# Editing a nanobody against a deazaflavin-dependent oxidoreductase

How can a binder hold a surface where long, positively charged side chains lie beside glycines and alanines? The charges need partners if they are buried, while the small residues offer little beyond backbone and methyl groups. This is the problem posed by our site on a nitroreductase family deazaflavin-dependent oxidoreductase from Actinomycetes.

Target sequence: MRGRARARFLWLIGRTLNRVTIPLARAGRGPWALVRHKGRRTGRTYETPLLAAPVQDGFVVELTYGPDVDWYRNITAAGGCVLVHRGVAHSVDRIDPCPTEAGLAAFGGARATVLRLLRRREFRFLHAV

Starting nanobody: QVQLQESGGGLVQAGGSLRLSCAASGSISSLHPVGWYRQAPGKLRELVAAINTSGNTNYADSVKGRFTISRDNAKNTVYLQMNSLKAEDTAVYYCNAGRFGNEGIEDYWGQGTQVTVSS

In silico complex, binder last:
Amino acid sequence: MRGRARARFLWLIGRTLNRVTIPLARAGRGPWALVRHKGRRTGRTYETPLLAAPVQDGFVVELTYGPDVDWYRNITAAGGCVLVHRGVAHSVDRIDPCPTEAGLAAFGGARATVLRLLRRREFRFLHAV
Amino acid sequence: QVQLQESGGGLVQAGGSLRLSCAASGSISSLHPVGWYRQAPGKLRELVAAINTSGNTNYADSVKGRFTISRDNAKNTVYLQMNSLKAEDTAVYYCNAGRFGNEGIEDYWGQGTQVTVSS
């Protein structure tokens, strides 16, 4: 009972926050990038907010909920995506592993410190063309 | 506005081959990704193959090694070569493409082409 009610509550909060976060990120405001990913069944393009850090030839992203989430499975199946960073859309044509320490270094500063304190380990390199 | 039209479907014996074509009414160089979906009767639609603007490809496990997606930018056409066909491959095959950019999100579908694999 409590677990399912909590899951529905968290889902509703996530939908509500995305109504604000996505428009701000699309406009280049706030800390979030957007991944545009195509649904494996629907063929529709969705936007999901995430943390991204620019690097040479692309971006490092952090997989807060691991690699089994729909947006990551979608971009893996498609072999690419579009990443909107600071209001600019970038075509991503390759997704590579990113070692934890390289990922933390890409974020740097306070973000890397927070990610270390939260013990975040799942990073990926998105090659932008 | 881009229009997509599939062709090349038909009836084939198990073990046979077909090549599907997806012709676009405009340039495909900026469409990302371009993919083939299929839907069998009573089943959910699924992505079977995708190709990006750099030519990198991905496949569903059920078709890997048997299907090959390719693109010809000069002809604005994406192909799906289907070899070693099985009865389970019977479906309507749809071409789908997206447009990236700051102007918004657009998804394009073709009308579909029937592939029927007889045992």

All structures and changes in binding here are computed, and none has been checked by experiment. Numbering runs sequentially along each chain, not by an antibody scheme. Residues belong to the nanobody unless marked as the target's.

## Step 1: T53->S + N56->T + E103->Y

Q: What do two CDR2 edits and a CDR3 tyrosine do?

A: They are predicted to diminish binding sharply. Beforehand, N56 hydrogen-bonds to the backbone of target D93, T53 grazes target S91, and E103 has no lasting partner. The variant cannot be placed reliably, so a lost bond at 56 is only a possible cause.

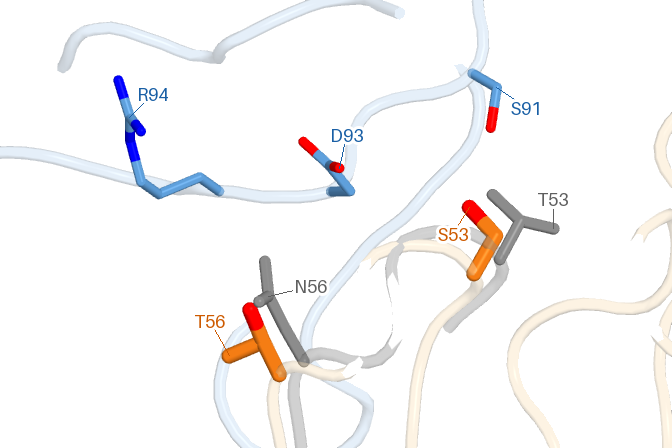
N56->T and T53->S near target S91, D93 and R94, with old side chains gray, new ones orange and target residues blue. Only one of the repeated predictions is pictured each time, with dashes for its possible hydrogen bonds; only those that persist from model to model count as bonds in the text.

## Step 2: P33->F + T53->N + F100->W

Q: How does one edit in each CDR fare?

A: The predicted effect is positive, and all three carry forward. F33 rests against target K38 and A78, as proline does, while N53 makes no steady contact. F100 meets target V82 and S91, whereas W100 spreads across target R36, K38, T45, C81 and V82. It also hydrogen-bonds to target T45 and, through its backbone, target R36. The broader ring plausibly helps, though no edit is tested alone.

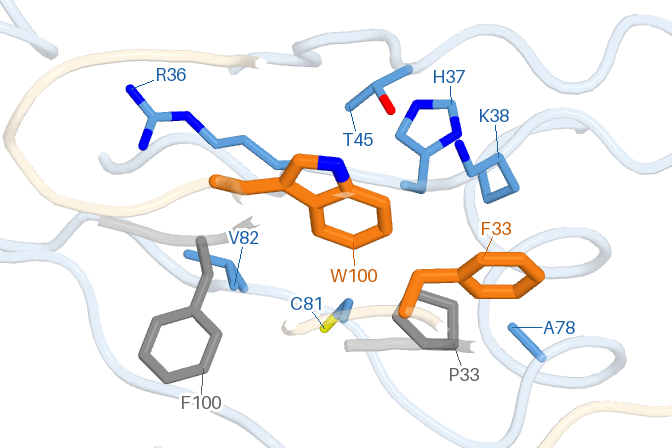
F100->W and P33->F among target R36, K38, T45, A78 and V82.

## Step 3: H32->S + N96->D

Q: What follows from a smaller CDR1 residue and a CDR3 acid?

A: The pair is predicted to be very damaging. D96 turns a hydrogen bond with target K38 into a salt bridge, but S32 gives up packing against target V82, and contacts at A50, S54 and W100 are lost. The new charge pair may not repay those losses and the cost of shedding water.

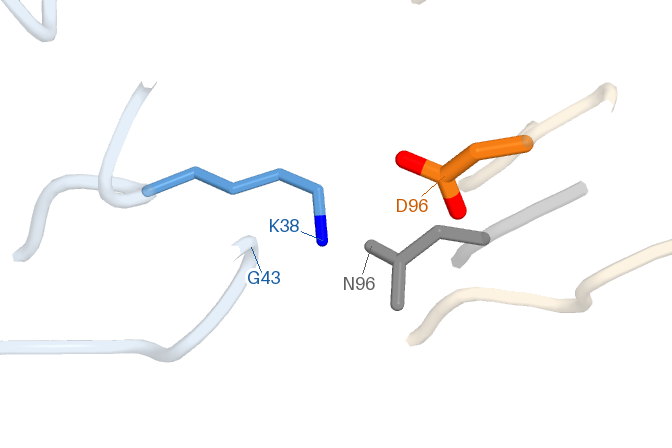
N96->D beside target K38 and G43.

## Step 4: W100->N + G104->Y

Q: What if CDR3 loses one ring and gains another?

A: The predicted effect is strongly negative, and no dependable bound arrangement emerges. Asparagine probably cannot cover tryptophan's patch, and tyrosine may crowd a spot where G104 only brushes target R36.

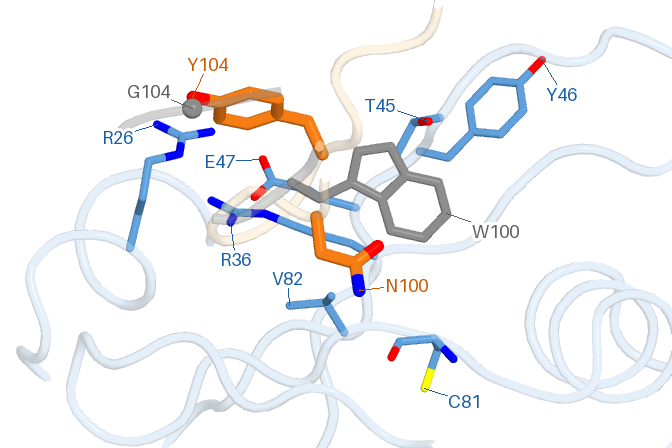
W100->N and G104->Y, overlaid on the earlier pose, near target R36, T45, E47 and V82.

## Step 5: A97->I + D107->L

Q: How does a more hydrophobic CDR3 perform?

A: It is predicted to diminish binding greatly. A97 scarcely reaches target K38, but D107 forms a salt bridge with that lysine and hydrogen-bonds to target T45. Leucine's side chain can do neither, which may explain why the variant has no clear placement.

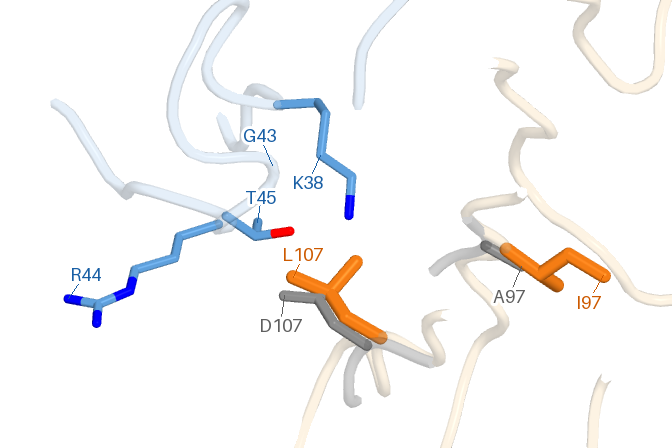
D107->L and A97->I, overlaid on the earlier pose, near target K38, R44 and T45.

## Step 6: A97->G + G101->D

Q: What happens with glycine at 97 and aspartate at 101 in CDR3?

A: The change is predicted to be severely damaging, leaving the complex uncertain. The backbone of G101 hydrogen-bonds to target R36. An acid could in principle pair with that arginine, but the loop may need glycine's flexibility.

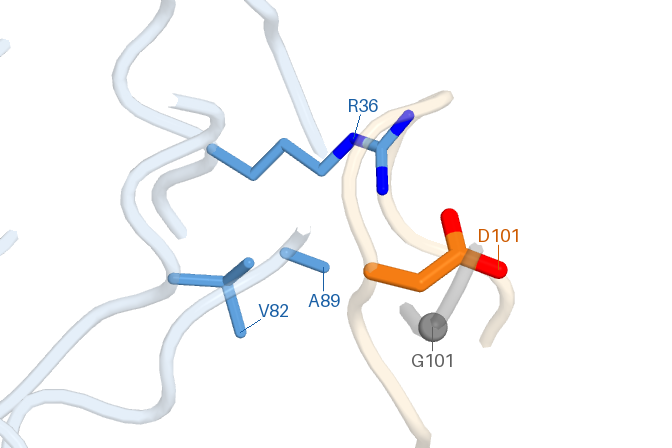
G101->D, overlaid on the earlier pose, near target R36, V82 and A89.

## Step 7: S54->M + N58->Q

Q: What do longer CDR2 side chains bring?

A: Their predicted effect is strongly negative. S54 hydrogen-bonds to target D93, and N58 to the backbone of target T76. Extra length may spoil these close fits, though the variant gives no trustworthy structure to check.

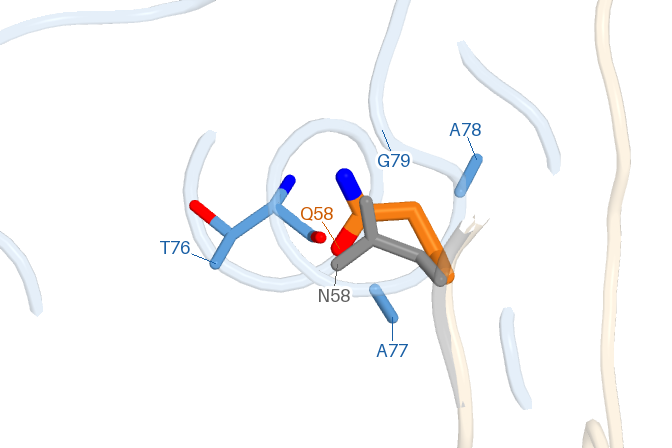
N58->Q, overlaid on the earlier pose, beside target T76 through G79.

## Step 8: N96->Y + W100->N + D107->W

Q: What if aromatic bulk shifts toward the ends of CDR3?

A: This is predicted to be highly damaging, with no settled binding position. Large rings replace N96 and D107, both polar partners of target K38, while the broad W100 ring disappears. Any of these changes could be responsible.

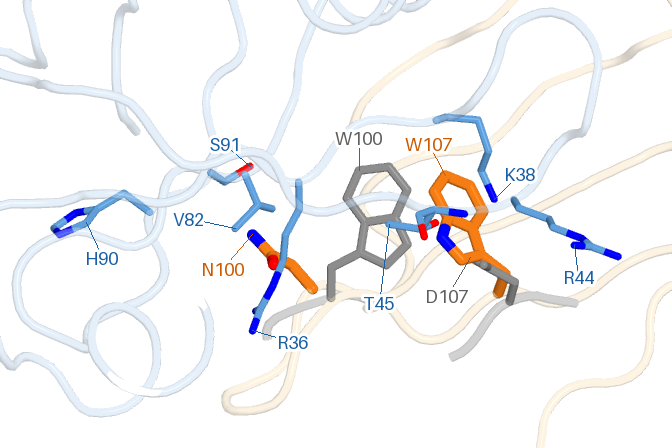
W100->N and D107->W, overlaid on the earlier pose, near target R36, K38, T45 and V82.

## Step 9: H32->N + F33->Y + S54->R

Q: How do two CDR1 edits combine with a CDR2 arginine?

A: They are predicted to diminish binding steeply. The edits remove the ring touching target V82, add a hydroxyl near target K38 and A78, and replace a small partner of target D93. The new contacts are too uncertain to reveal a cause.

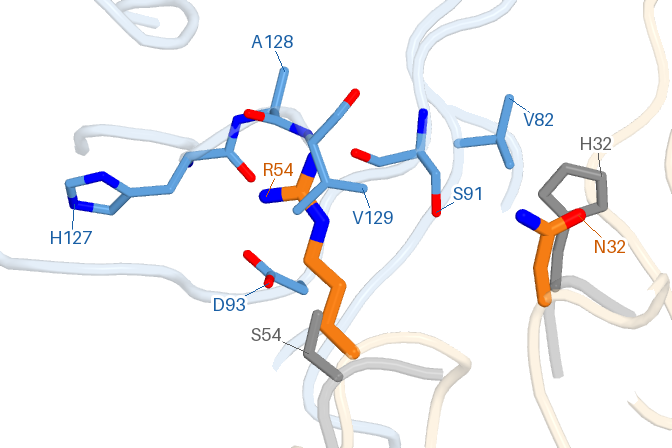
S54->R and H32->N, overlaid on the earlier pose, near target V82, D93 and V129.

## Step 10: N56->S + W100->D

Q: What comes of serine in CDR2 and aspartate in CDR3?

A: A large negative effect is predicted, without a credible complex. Serine may fall short of the target D93 backbone that N56 reaches. Aspartate complements the charge of target R36 and K38 but probably cannot replace tryptophan's packing.

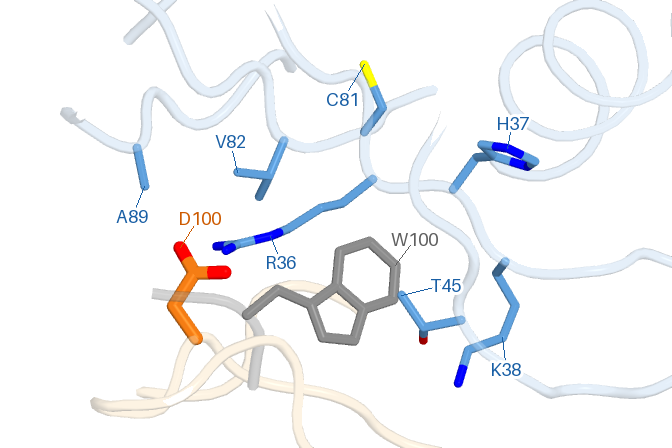
W100->D, overlaid on the earlier pose, near target R36, K38, T45 and V82.

## Step 11: H32->W + N56->H

Q: What do a larger CDR1 ring and a CDR2 histidine do?

A: They are predicted to boost binding, and both join the best design so far. H32 packs only against target V82, while W32 also reaches target H37, K38, G80 and C81. H56 keeps the bond to the backbone of target D93. Meanwhile, W100 trades target R36 and K38 for target A89 and S91. Wider coverage at 32 is a likely contributor, although the edits are not separated.

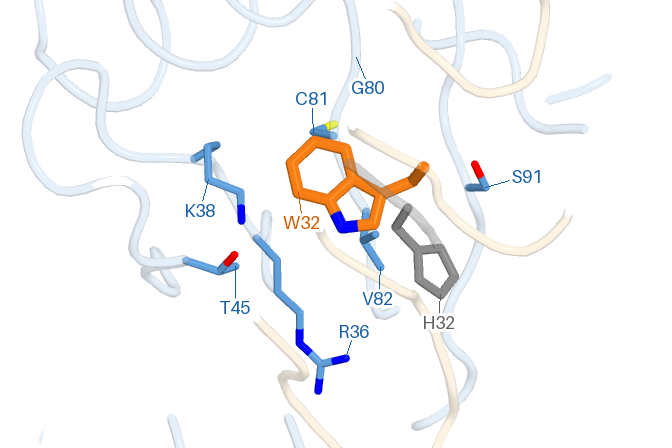
H32->W among target K38, G80, C81 and V82.

## Step 12: F33->Y + S54->F + I105->F

Q: How does a new aromatic residue in each CDR fare?

A: The set is predicted to be very damaging, and its placement is unresolved. F54 cannot make serine's hydrogen bond to target D93, and F105 may be too bulky where isoleucine meets target R36, T45 and E47. The role of Y33 remains unclear.

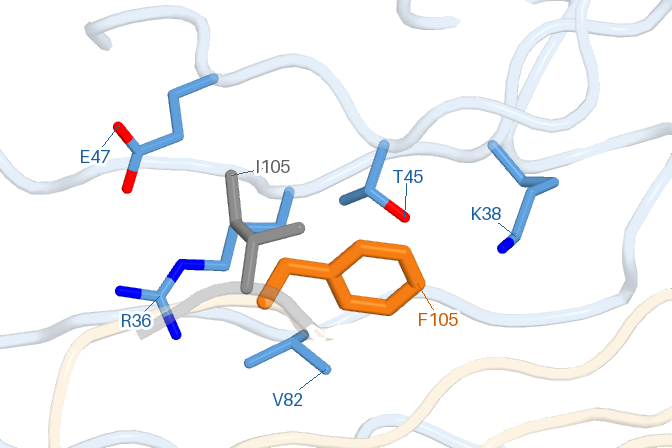
I105->F, overlaid on the earlier pose, near target R36, T45 and E47.

## Step 13: F33->L + A50->P + S54->R

Q: What about leucine in CDR1, with proline and arginine in CDR2?

A: The predicted effect is sharply negative. L33 and P50 keep their predecessors' partners. R54 swaps a hydrogen bond for a salt bridge with target D93 but approaches the positive target R94, and N52, N58 and W100 lose some packing. Repulsion or crowding may outweigh the bridge.

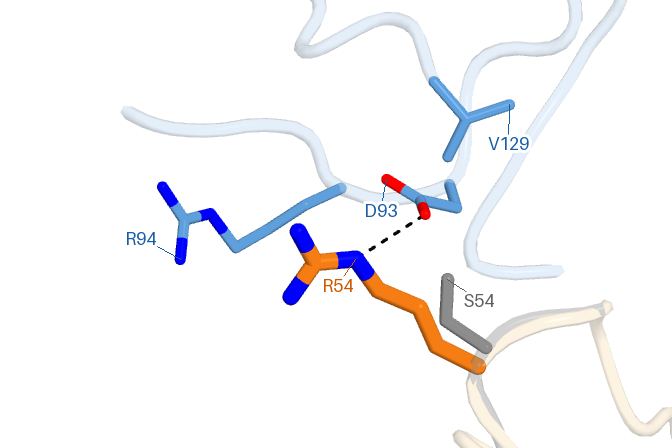
S54->R beside target D93, R94 and V129.

## Step 14: N52->L + I105->A

Q: What results from leucine in CDR2 and alanine in CDR3?

A: The pair is predicted to be advantageous and is kept. L52 gives up hydrogen bonds to the backbone of target G79 and D93 and lies against target G80 and D93. A105 retains target T45 but leaves target R36 and E47. H56 and framework L47 gain packing, while W32, R45 and N58 lose some contact. A snugger CDR2 or less crowding at 105 could explain the result.

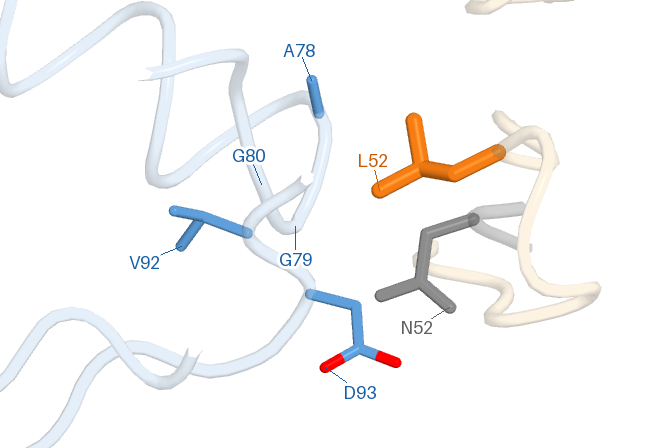
N52->L near target G79, G80 and D93.

## Step 15: S54->V + G98->L + D107->N

Q: How do a CDR2 valine and two CDR3 edits perform?

A: They are predicted to diminish binding greatly, and no reliable complex appears. Valine lacks the hydroxyl that bonds to target D93. Near target K38, L98 adds bulk and N107 removes a complementary charge. Each is a plausible cause.

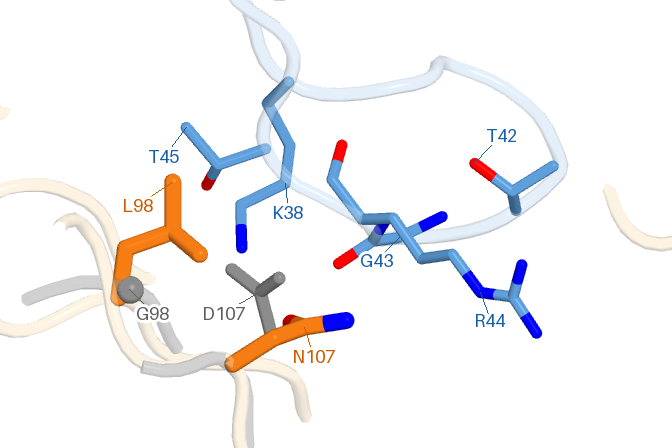
D107->N and G98->L, overlaid on the earlier pose, near target K38, G43, R44 and T45.

## The final design

The overall best comes from step 14 and carries H32->W + P33->F + N52->L + T53->N + N56->H + F100->W + I105->A. Together, these edits are predicted to boost binding greatly over the start, with a confidently modelled interface.

Final sequence: QVQLQESGGGLVQAGGSLRLSCAASGSISSLWFVGWYRQAPGKLRELVAAILNSGHTNYADSVKGRFTISRDNAKNTVYLQMNSLKAEDTAVYYCNAGRWGNEGAEDYWGQGTQVTVSS

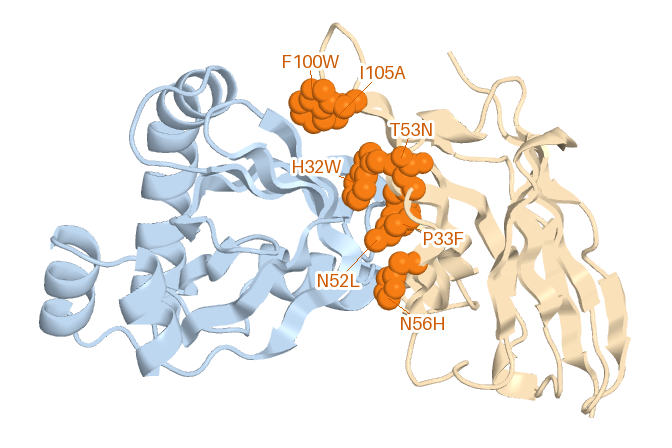
The final complex, with the target pale blue, the binder pale orange and changed side chains as orange spheres.

## What this target wants

The predictions favor aromatic packing around a polar anchor, though every edit is judged in combination. W32 and F33 cover the region of target K38, A78 and V82, while W100 ends up against target R36, T45 and E47. An amide at 96 and an acid at 107 partner target K38.

In CDR2, they favor leucine at 52, a small hydroxyl at 54, and histidine at 56 and asparagine at 58 to reach the target backbone. Framework Y37, R45 and L47, never edited, hydrogen-bond to the backbone of target G39 through R41.

The predicted outcomes argue against small polar residues at 32 or 100, bulk at 54 or 105, replacing G101, and removing the charge at 107. They also caution against gaining a salt bridge at the expense of packing.